A protein surface that combines an open strand edge, exposed aromatic rings and scattered charges poses a mixed chemical problem: a partner has to satisfy backbone hydrogen bonds and cover nonpolar groups without stranding polar ones away from water. The target here, a Roadblock/LAMTOR2 domain-containing protein from Verrucomicrobiae, offered such a site to a 63-residue minibinder. All structures and outcomes were computed predictions, untested by experiment.

Target sequence: MNPQILSSSLAALRHTGSVFGVLLTKGREVLHQDTALPDDRLAELVANLDDIAYYFEQEKRRPDQISFGYDGGNLLLFLRGDLRLLLLHHQVDEVDDLAAAATGFLKDHAMSALVEQWALERSSA

Starting binder: PRFPLTADAPPVELRYRESGGARVVRAHLPEPPFYVELRLSDARSRRAAEELVLRFVARLRSR

Computed backbone of the complex, before any changes:
Amino acid sequence: MNPQILSSSLAALRHTGSVFGVLLTKGREVLHQDTALPDDRLAELVANLDDIAYYFEQEKRRPDQISFGYDGGNLLLFLRGDLRLLLLHHQVDEVDDLAAAATGFLKDHAMSALVEQWALERSSA
Amino acid sequence: PRFPLTADAPPVELRYRESGGARVVRAHLPEPPFYVELRLSDARSRRAAEELVLRFVARLRSR
């Protein structure tokens, strides 16, 4: 419903450094995706992020960020409550710069989107 | 893709550093080359952070 401001900010993240994919979810709900993944691969990724978030909830020690490094690319994951922001990027040495941008986005926008979505869910229920 | 769950796996190499008041632990797996890194603002010790990374790696391997 109010995705346009969020989309502009997420587009800015998409164009930062070597980012080639952006995924934002609340729980298993996809709020935004800008990836080249087929639907089944995207669904698998969303489920895997939910699994990771649940694992750290049970451990009661949630990392601020998680990086994964593969031969074909890197994943940078931010966990904030039930909100998950994932960046796919090529250059391993840009993690600190990407983290700064993503943290700024999360501080500026994610709380507003969560509040708006929650208010809408209560109104329509 | 998944990796074998029951074969003898190479040792996981851990690298530890501190950054901005957080404990950062990276685990390297050599075959196939892969790493995972956790940034932990509230871990009480280096050992606790390393144990968490190792448990997480074990969880990933069981998939």

The binder's third strand paired with the target's backbone between Asp64 and Gly69, while its helix lay against target Ile52, Tyr55, Phe56 and Glu59. Each round altered the incumbent, the best design so far, and was judged against it. Residues below are the binder's unless assigned to the target.

## Round 1: L52F

With L52F, the binder was predicted to bind far less tightly. Leu52, in the helix, had rested against target Phe56 and Glu59. The variant could not be placed reliably on the target, so its contacts offered no explanation.

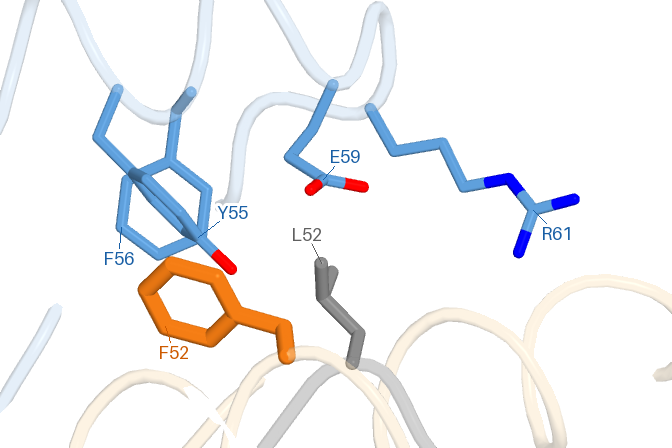
L52F overlaid on the earlier pose, with the old side chain gray, the new one orange, and target Tyr55, Phe56, Glu59 and Arg61 blue. Here and below, any dashes link polar atoms that lie close in one sampled model; the text counts only contacts that most of the models share.

## Round 2: A48E/R59F

With A48E/R59F, the modelled complex seemed more tightly bound. In the helix, Ala48 had only grazed target Arg61, whereas glutamate formed a salt bridge with it. Arg59 had leaned on target Tyr55 alone; phenylalanine also covered target Asp51 and Ile52. Charge pairing, broader packing or both may have helped, and this variant became the incumbent.

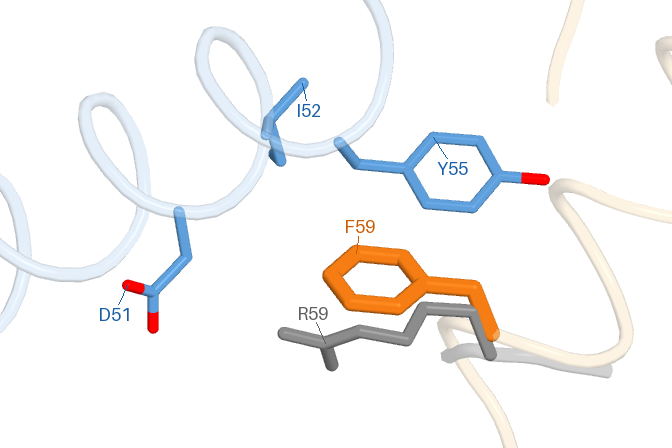
R59F beside target Asp51, Ile52 and Tyr55.

## Round 3: F56M

Predicted binding went down with F56M. The binder's Phe56 had reached from its helix to target Ile52, Tyr55, Phe56 and Phe68. Methionine kept the three aromatic partners but lost the isoleucine, suggesting that a slender, flexible chain filled this space less well.

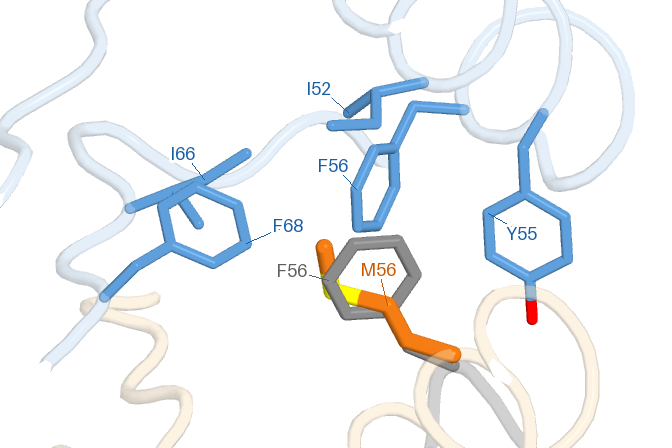
F56M among target Ile52, Tyr55, Phe56, Ile66 and Phe68.

## Round 4: L38Y/R55F

When it came to L38Y/R55F, computed binding got much worse. On the pairing strand, Tyr38 retained leucine's contacts with target Phe56, Pro63 and Ile66, but brought bulk and a hydroxyl into nonpolar surroundings. In the helix, Phe55 surrendered arginine's salt bridge to target Glu59 and scarcely met target Tyr55. Either replacement could have been responsible.

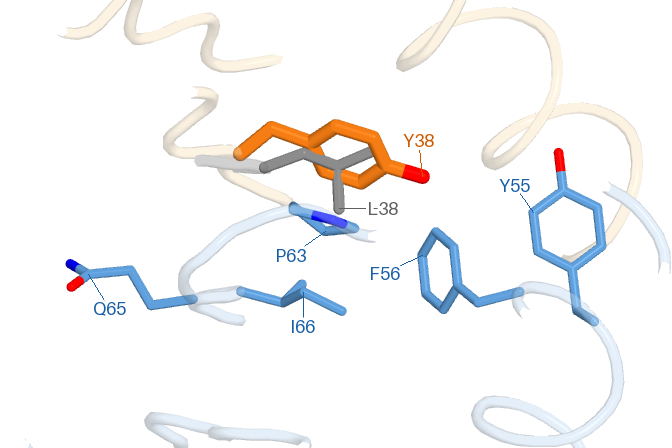
L38Y near target Phe56, Pro63 and Ile66.

## Round 5: F56L/R63Y

With F56L/R63Y, the binder was expected to hold the target far less tightly. Leu56 lost the ring's contacts with target Ile52 and Phe68, and Phe59 also parted from that isoleucine. The terminal Arg63 had hydrogen-bonded to target Asn48 and formed a salt bridge with target Asp51; tyrosine touched and hydrogen-bonded to the aspartate only. Thinner nonpolar packing plausibly contributed, though the two effects were not separated.

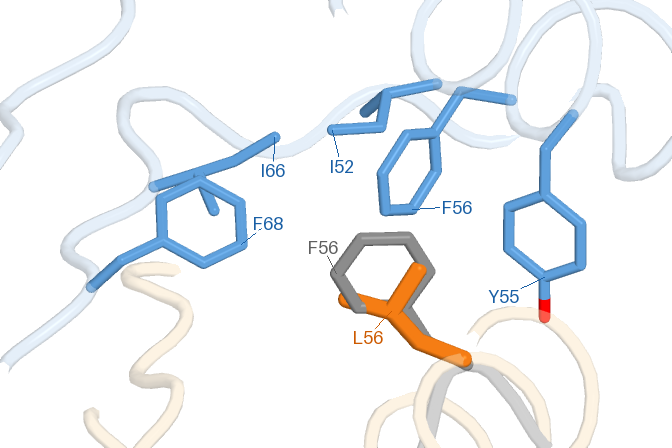
F56L among target Ile52, Tyr55, Phe56 and Phe68.

## Round 6: F56W

With F56W, the modelled complex seemed more loosely bound. Tryptophan reached the same four target residues as phenylalanine, but Leu52 lost target Phe56, and Phe59 lost target Asp51 and Ile52. The larger ring apparently fitted at its neighbours' expense.

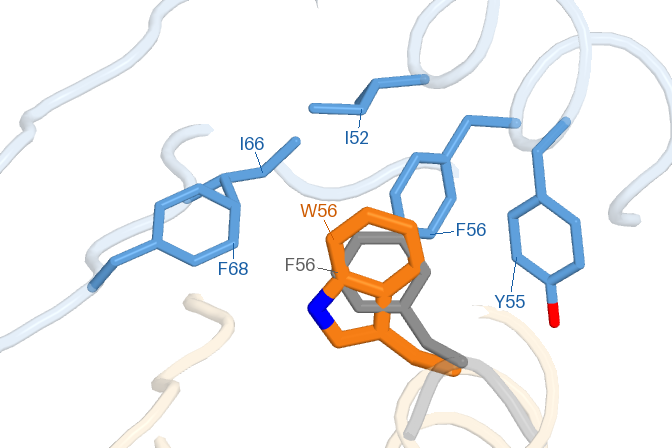
F56W among target Ile52, Tyr55, Phe56 and Phe68.

## Round 7: R17E/F59L

Predicted binding fell sharply with R17E/F59L. Arg17, on the first strand, had only brushed target Asp96, and glutamate made no lasting contact. Leu59 kept target Tyr55 but no longer covered target Asp51 and Ile52. Reduced packing was a plausible cause, as was repulsion between Glu17 and target Asp96.

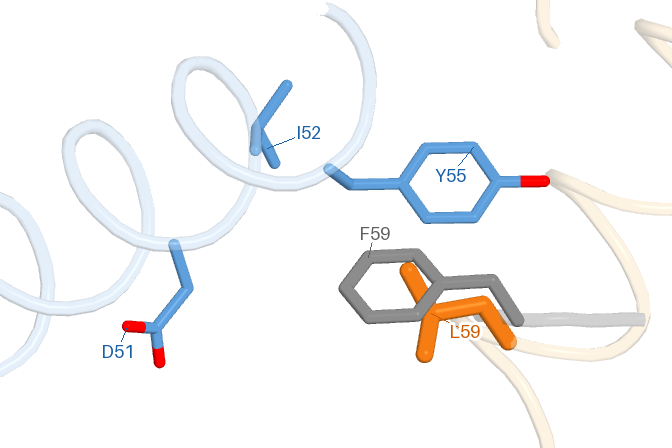
F59L beside target Asp51, Ile52 and Tyr55.

## Round 8: R63T

As for R63T, computed binding stayed about where it was. Threonine gave up arginine's links to target Asn48 and Asp51, suggesting that these polar contacts at the chain's end brought little net benefit. The incumbent kept Arg63.

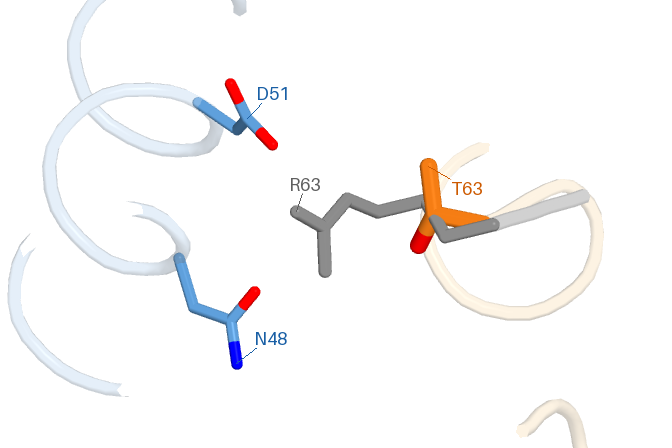
R63T near target Asn48 and Asp51.

## Round 9: V36I/R63Y

With V36I/R63Y, the binder was predicted to bind less tightly. On the pairing strand, Ile36 met target Phe68 as valine had. Tyr63 replaced the salt bridge with packing and hydrogen bonds to target Asn48 and Asp51, while Phe59 lost target Asp51 and Ile52. Either new side chain might have disturbed the helix's fit.

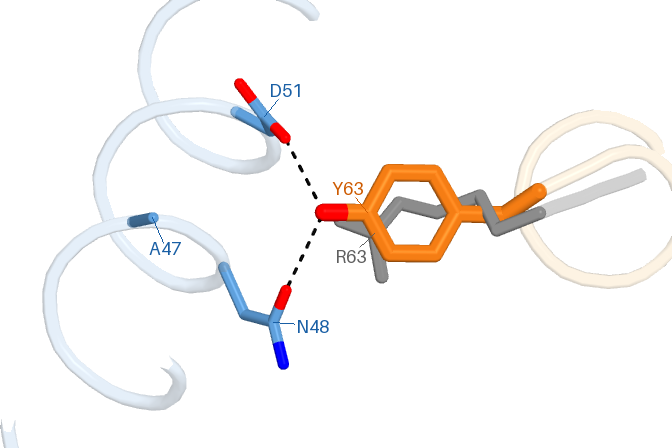
R63Y near target Ala47, Asn48 and Asp51.

## Round 10: F34K

With F34K, the modelled complex seemed more tightly bound. Phe34, at the start of the pairing strand, had lain against target Phe68 and Tyr70. Lysine kept the tyrosine contact and added a backbone hydrogen bond to target Gly69 and a salt bridge to target Asp71. Pro32 and Pro33 together now covered both target rings. Longer strand pairing and a complementary charge probably explained the gain, and Lys34 joined the incumbent.

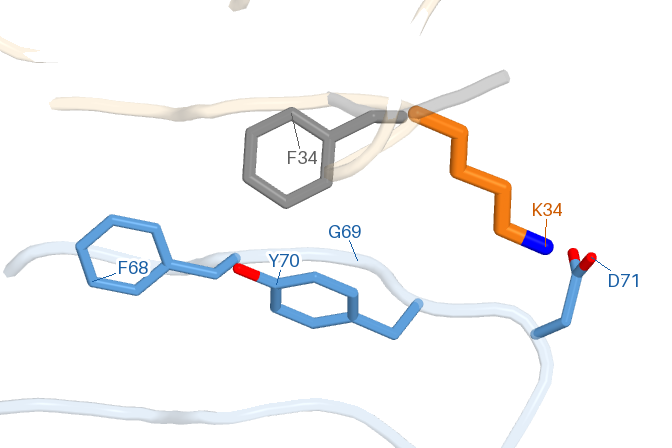
F34K beside target Phe68, Gly69, Tyr70 and Asp71.

## Round 11: S19R

Predicted binding stayed roughly put with S19R. Ser19, on the first strand, had no stable partner, whereas arginine formed a salt bridge with target Asp96. Peripheral ion pairs often barely repay the cost of shedding water, which may have applied here. Serine remained.

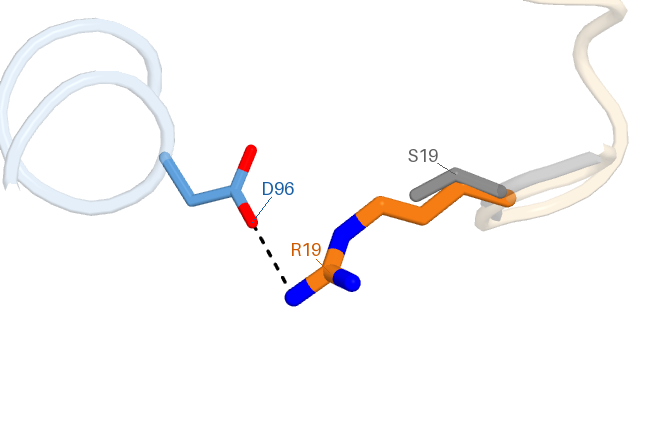
S19R beside target Asp96.

## Round 12: L52F

When L52F was tried on the current incumbent, computed binding hardly moved. Phenylalanine kept target Phe56 and Arg61 and exchanged target Glu59 for Pro63, while Asp42 gained a salt bridge to target Arg61. Leucine stayed, but the contrast with round 1 suggested that tolerance for the ring depended on the rest of the binder.

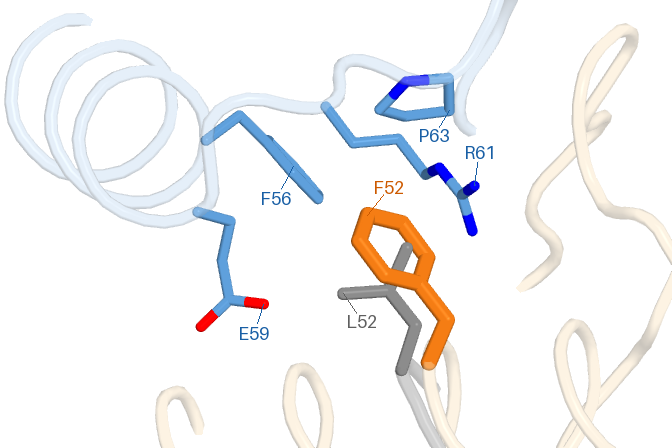
L52F among target Phe56, Glu59, Arg61 and Pro63.

## Round 13: R2N

With R2N, the binder was expected to bind about as tightly. Neither residue in this N-terminal loop position engaged the target persistently, and the incumbent stood.

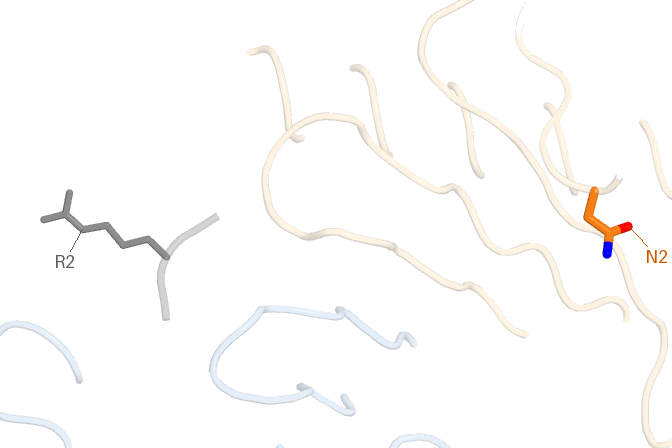
R2N, with the old binder overlaid on the new pose and no target residue close enough to draw.

## Round 14: P1N/L52F

With P1N/L52F, the modelled complex seemed about as tightly bound. Position 1 made no lasting contact either way. Phe52 added target Pro63 to leucine's partners, and Asp42 again paired with target Arg61, but Glu48 stopped packing against that arginine. The changes may have cancelled, and neither replacement was kept.

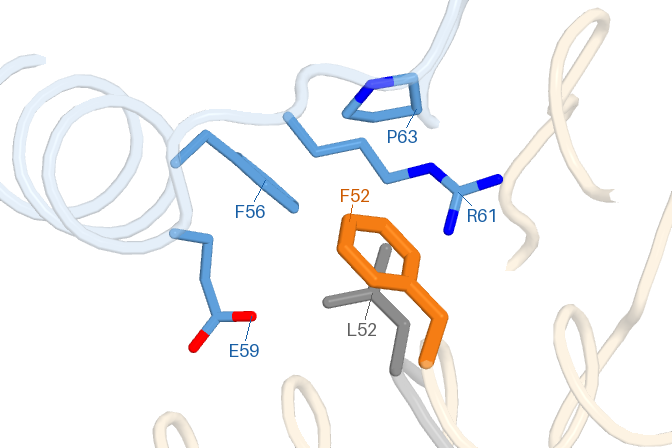
L52F beside target Phe56, Glu59, Arg61 and Pro63.

## Round 15: L52K

Predicted binding held roughly steady with L52K. Lysine abandoned target Phe56 but formed a salt bridge with target Glu59 and a hydrogen bond to the backbone of target Lys60. Polar contacts apparently could substitute for nonpolar ones here, although the incumbent retained leucine.

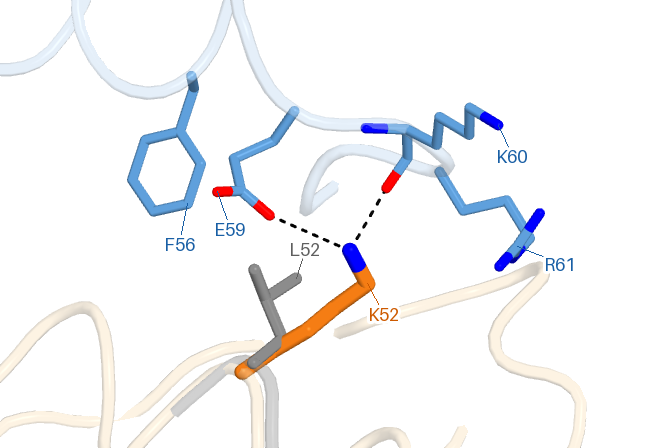
L52K among target Phe56, Glu59, Lys60 and Arg61.

## Round 16: D42N/E48R

In the case of D42N/E48R, computed binding got much worse. Asp42, in a loop, and Glu48 had both engaged target Arg61. Asn42 lay against target Arg61 and Pro63 without the former backbone hydrogen bond, Arg48 turned to target Tyr55 and Glu59, and the binder's pose changed. Removing two negative charges beside an arginine was a likely cause, though neither replacement was tested alone.

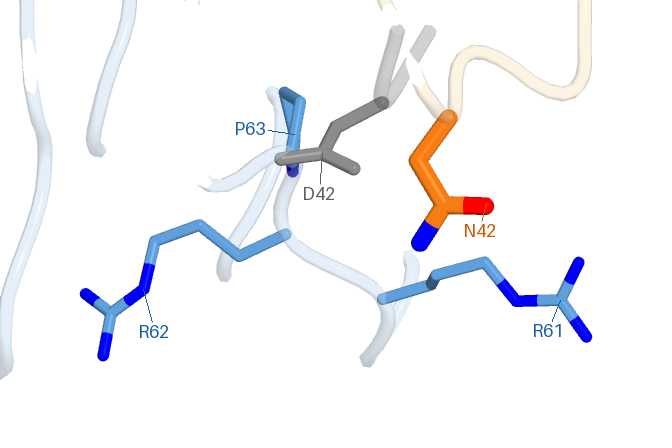
D42N near target Arg61, Arg62 and Pro63, with the old binder overlaid on the new pose.

## Round 17: F56L

With F56L alone, the binder was predicted to bind less tightly. Leucine touched target Tyr55 and Phe56 but again missed target Ile52 and Phe68, supporting the inference that it was too small to span this patch.

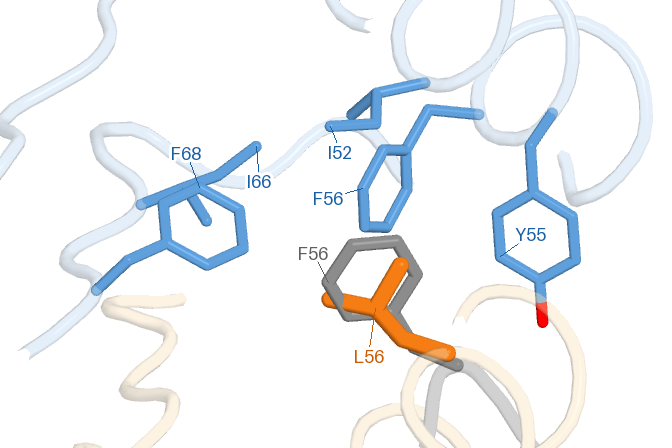
F56L near target Ile52, Tyr55, Phe56 and Phe68.

## Round 18: F3L/R63Q

With F3L/R63Q, the modelled complex seemed about as firmly bound. Loop position 3 had no regular partner before or after. Gln63 lost arginine's bonds to target Asn48 and Asp51, again suggesting that they were dispensable. The incumbent was unchanged.

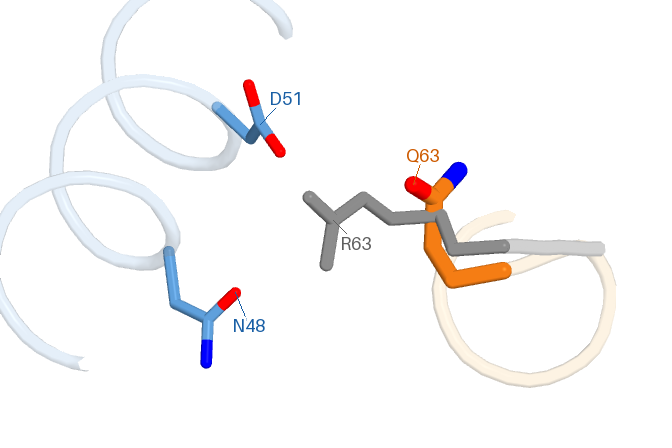
R63Q near target Asn48 and Asp51.

## Round 19: L40Q

Predicted binding stayed essentially level with L40Q. Leu40, ending the pairing strand, had rested on target Pro63. Glutamine instead hydrogen-bonded to target Arg61, which lost its bonds to Asp42 and Glu48. This looked like an even trade, and it was not adopted.

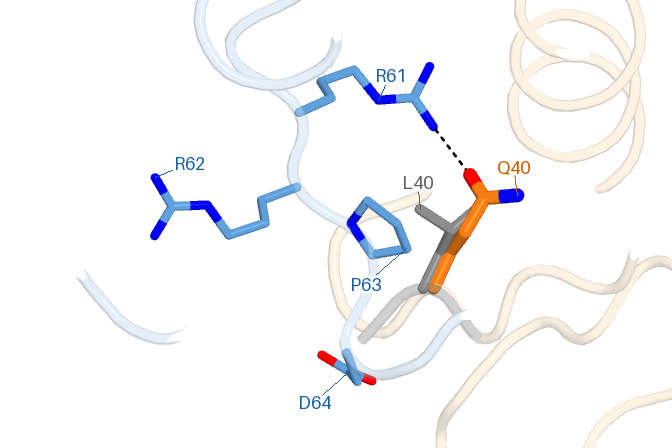
L40Q beside target Arg61, Arg62, Pro63 and Asp64.

## The resulting design

The best design carried F34K/A48E/R59F. It was predicted to bind far better than the starting binder, through a confidently modelled interface.

Final binder: PRFPLTADAPPVELRYRESGGARVVRAHLPEPPKYVELRLSDARSRREAEELVLRFVAFLRSR

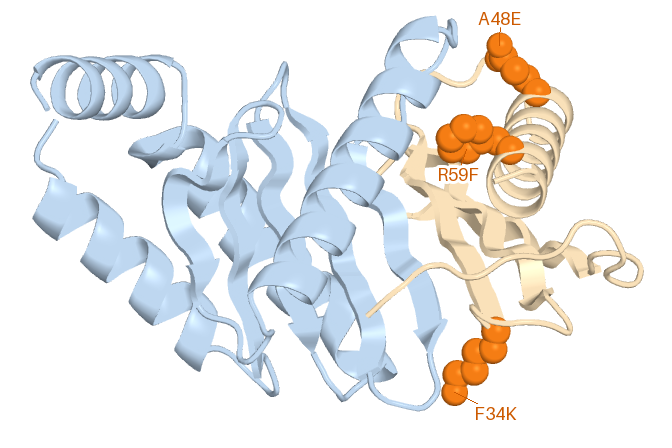
The final complex, with the target pale blue, the binder pale orange and the side chains changed by F34K/A48E/R59F as orange spheres.

The predictions favored a strand paired with the target's edge through positions 34, 35, 37 and 39, with lysine at 34 facing target Asp71 and the compact nonpolar Val36 and Leu38 retained. On the helix, they favored phenylalanine at 56 over methionine, leucine or tryptophan. Paired replacements gave less direct support to an aromatic ring at 59, acidic residues at 42 and 48 around target Arg61, and arginine at 55 opposite target Glu59.

Positions 19, 40 and the N-terminus tolerated the changes tried, as did 52 in the improved binder. Position 63 accepted threonine or glutamine, although both variants carrying tyrosine there fared worse. The predicted hazards were resizing the side chain at 56 and, less certainly, shrinking 59, placing aromatics at 38 and 55, or stripping negative charge from around target Arg61.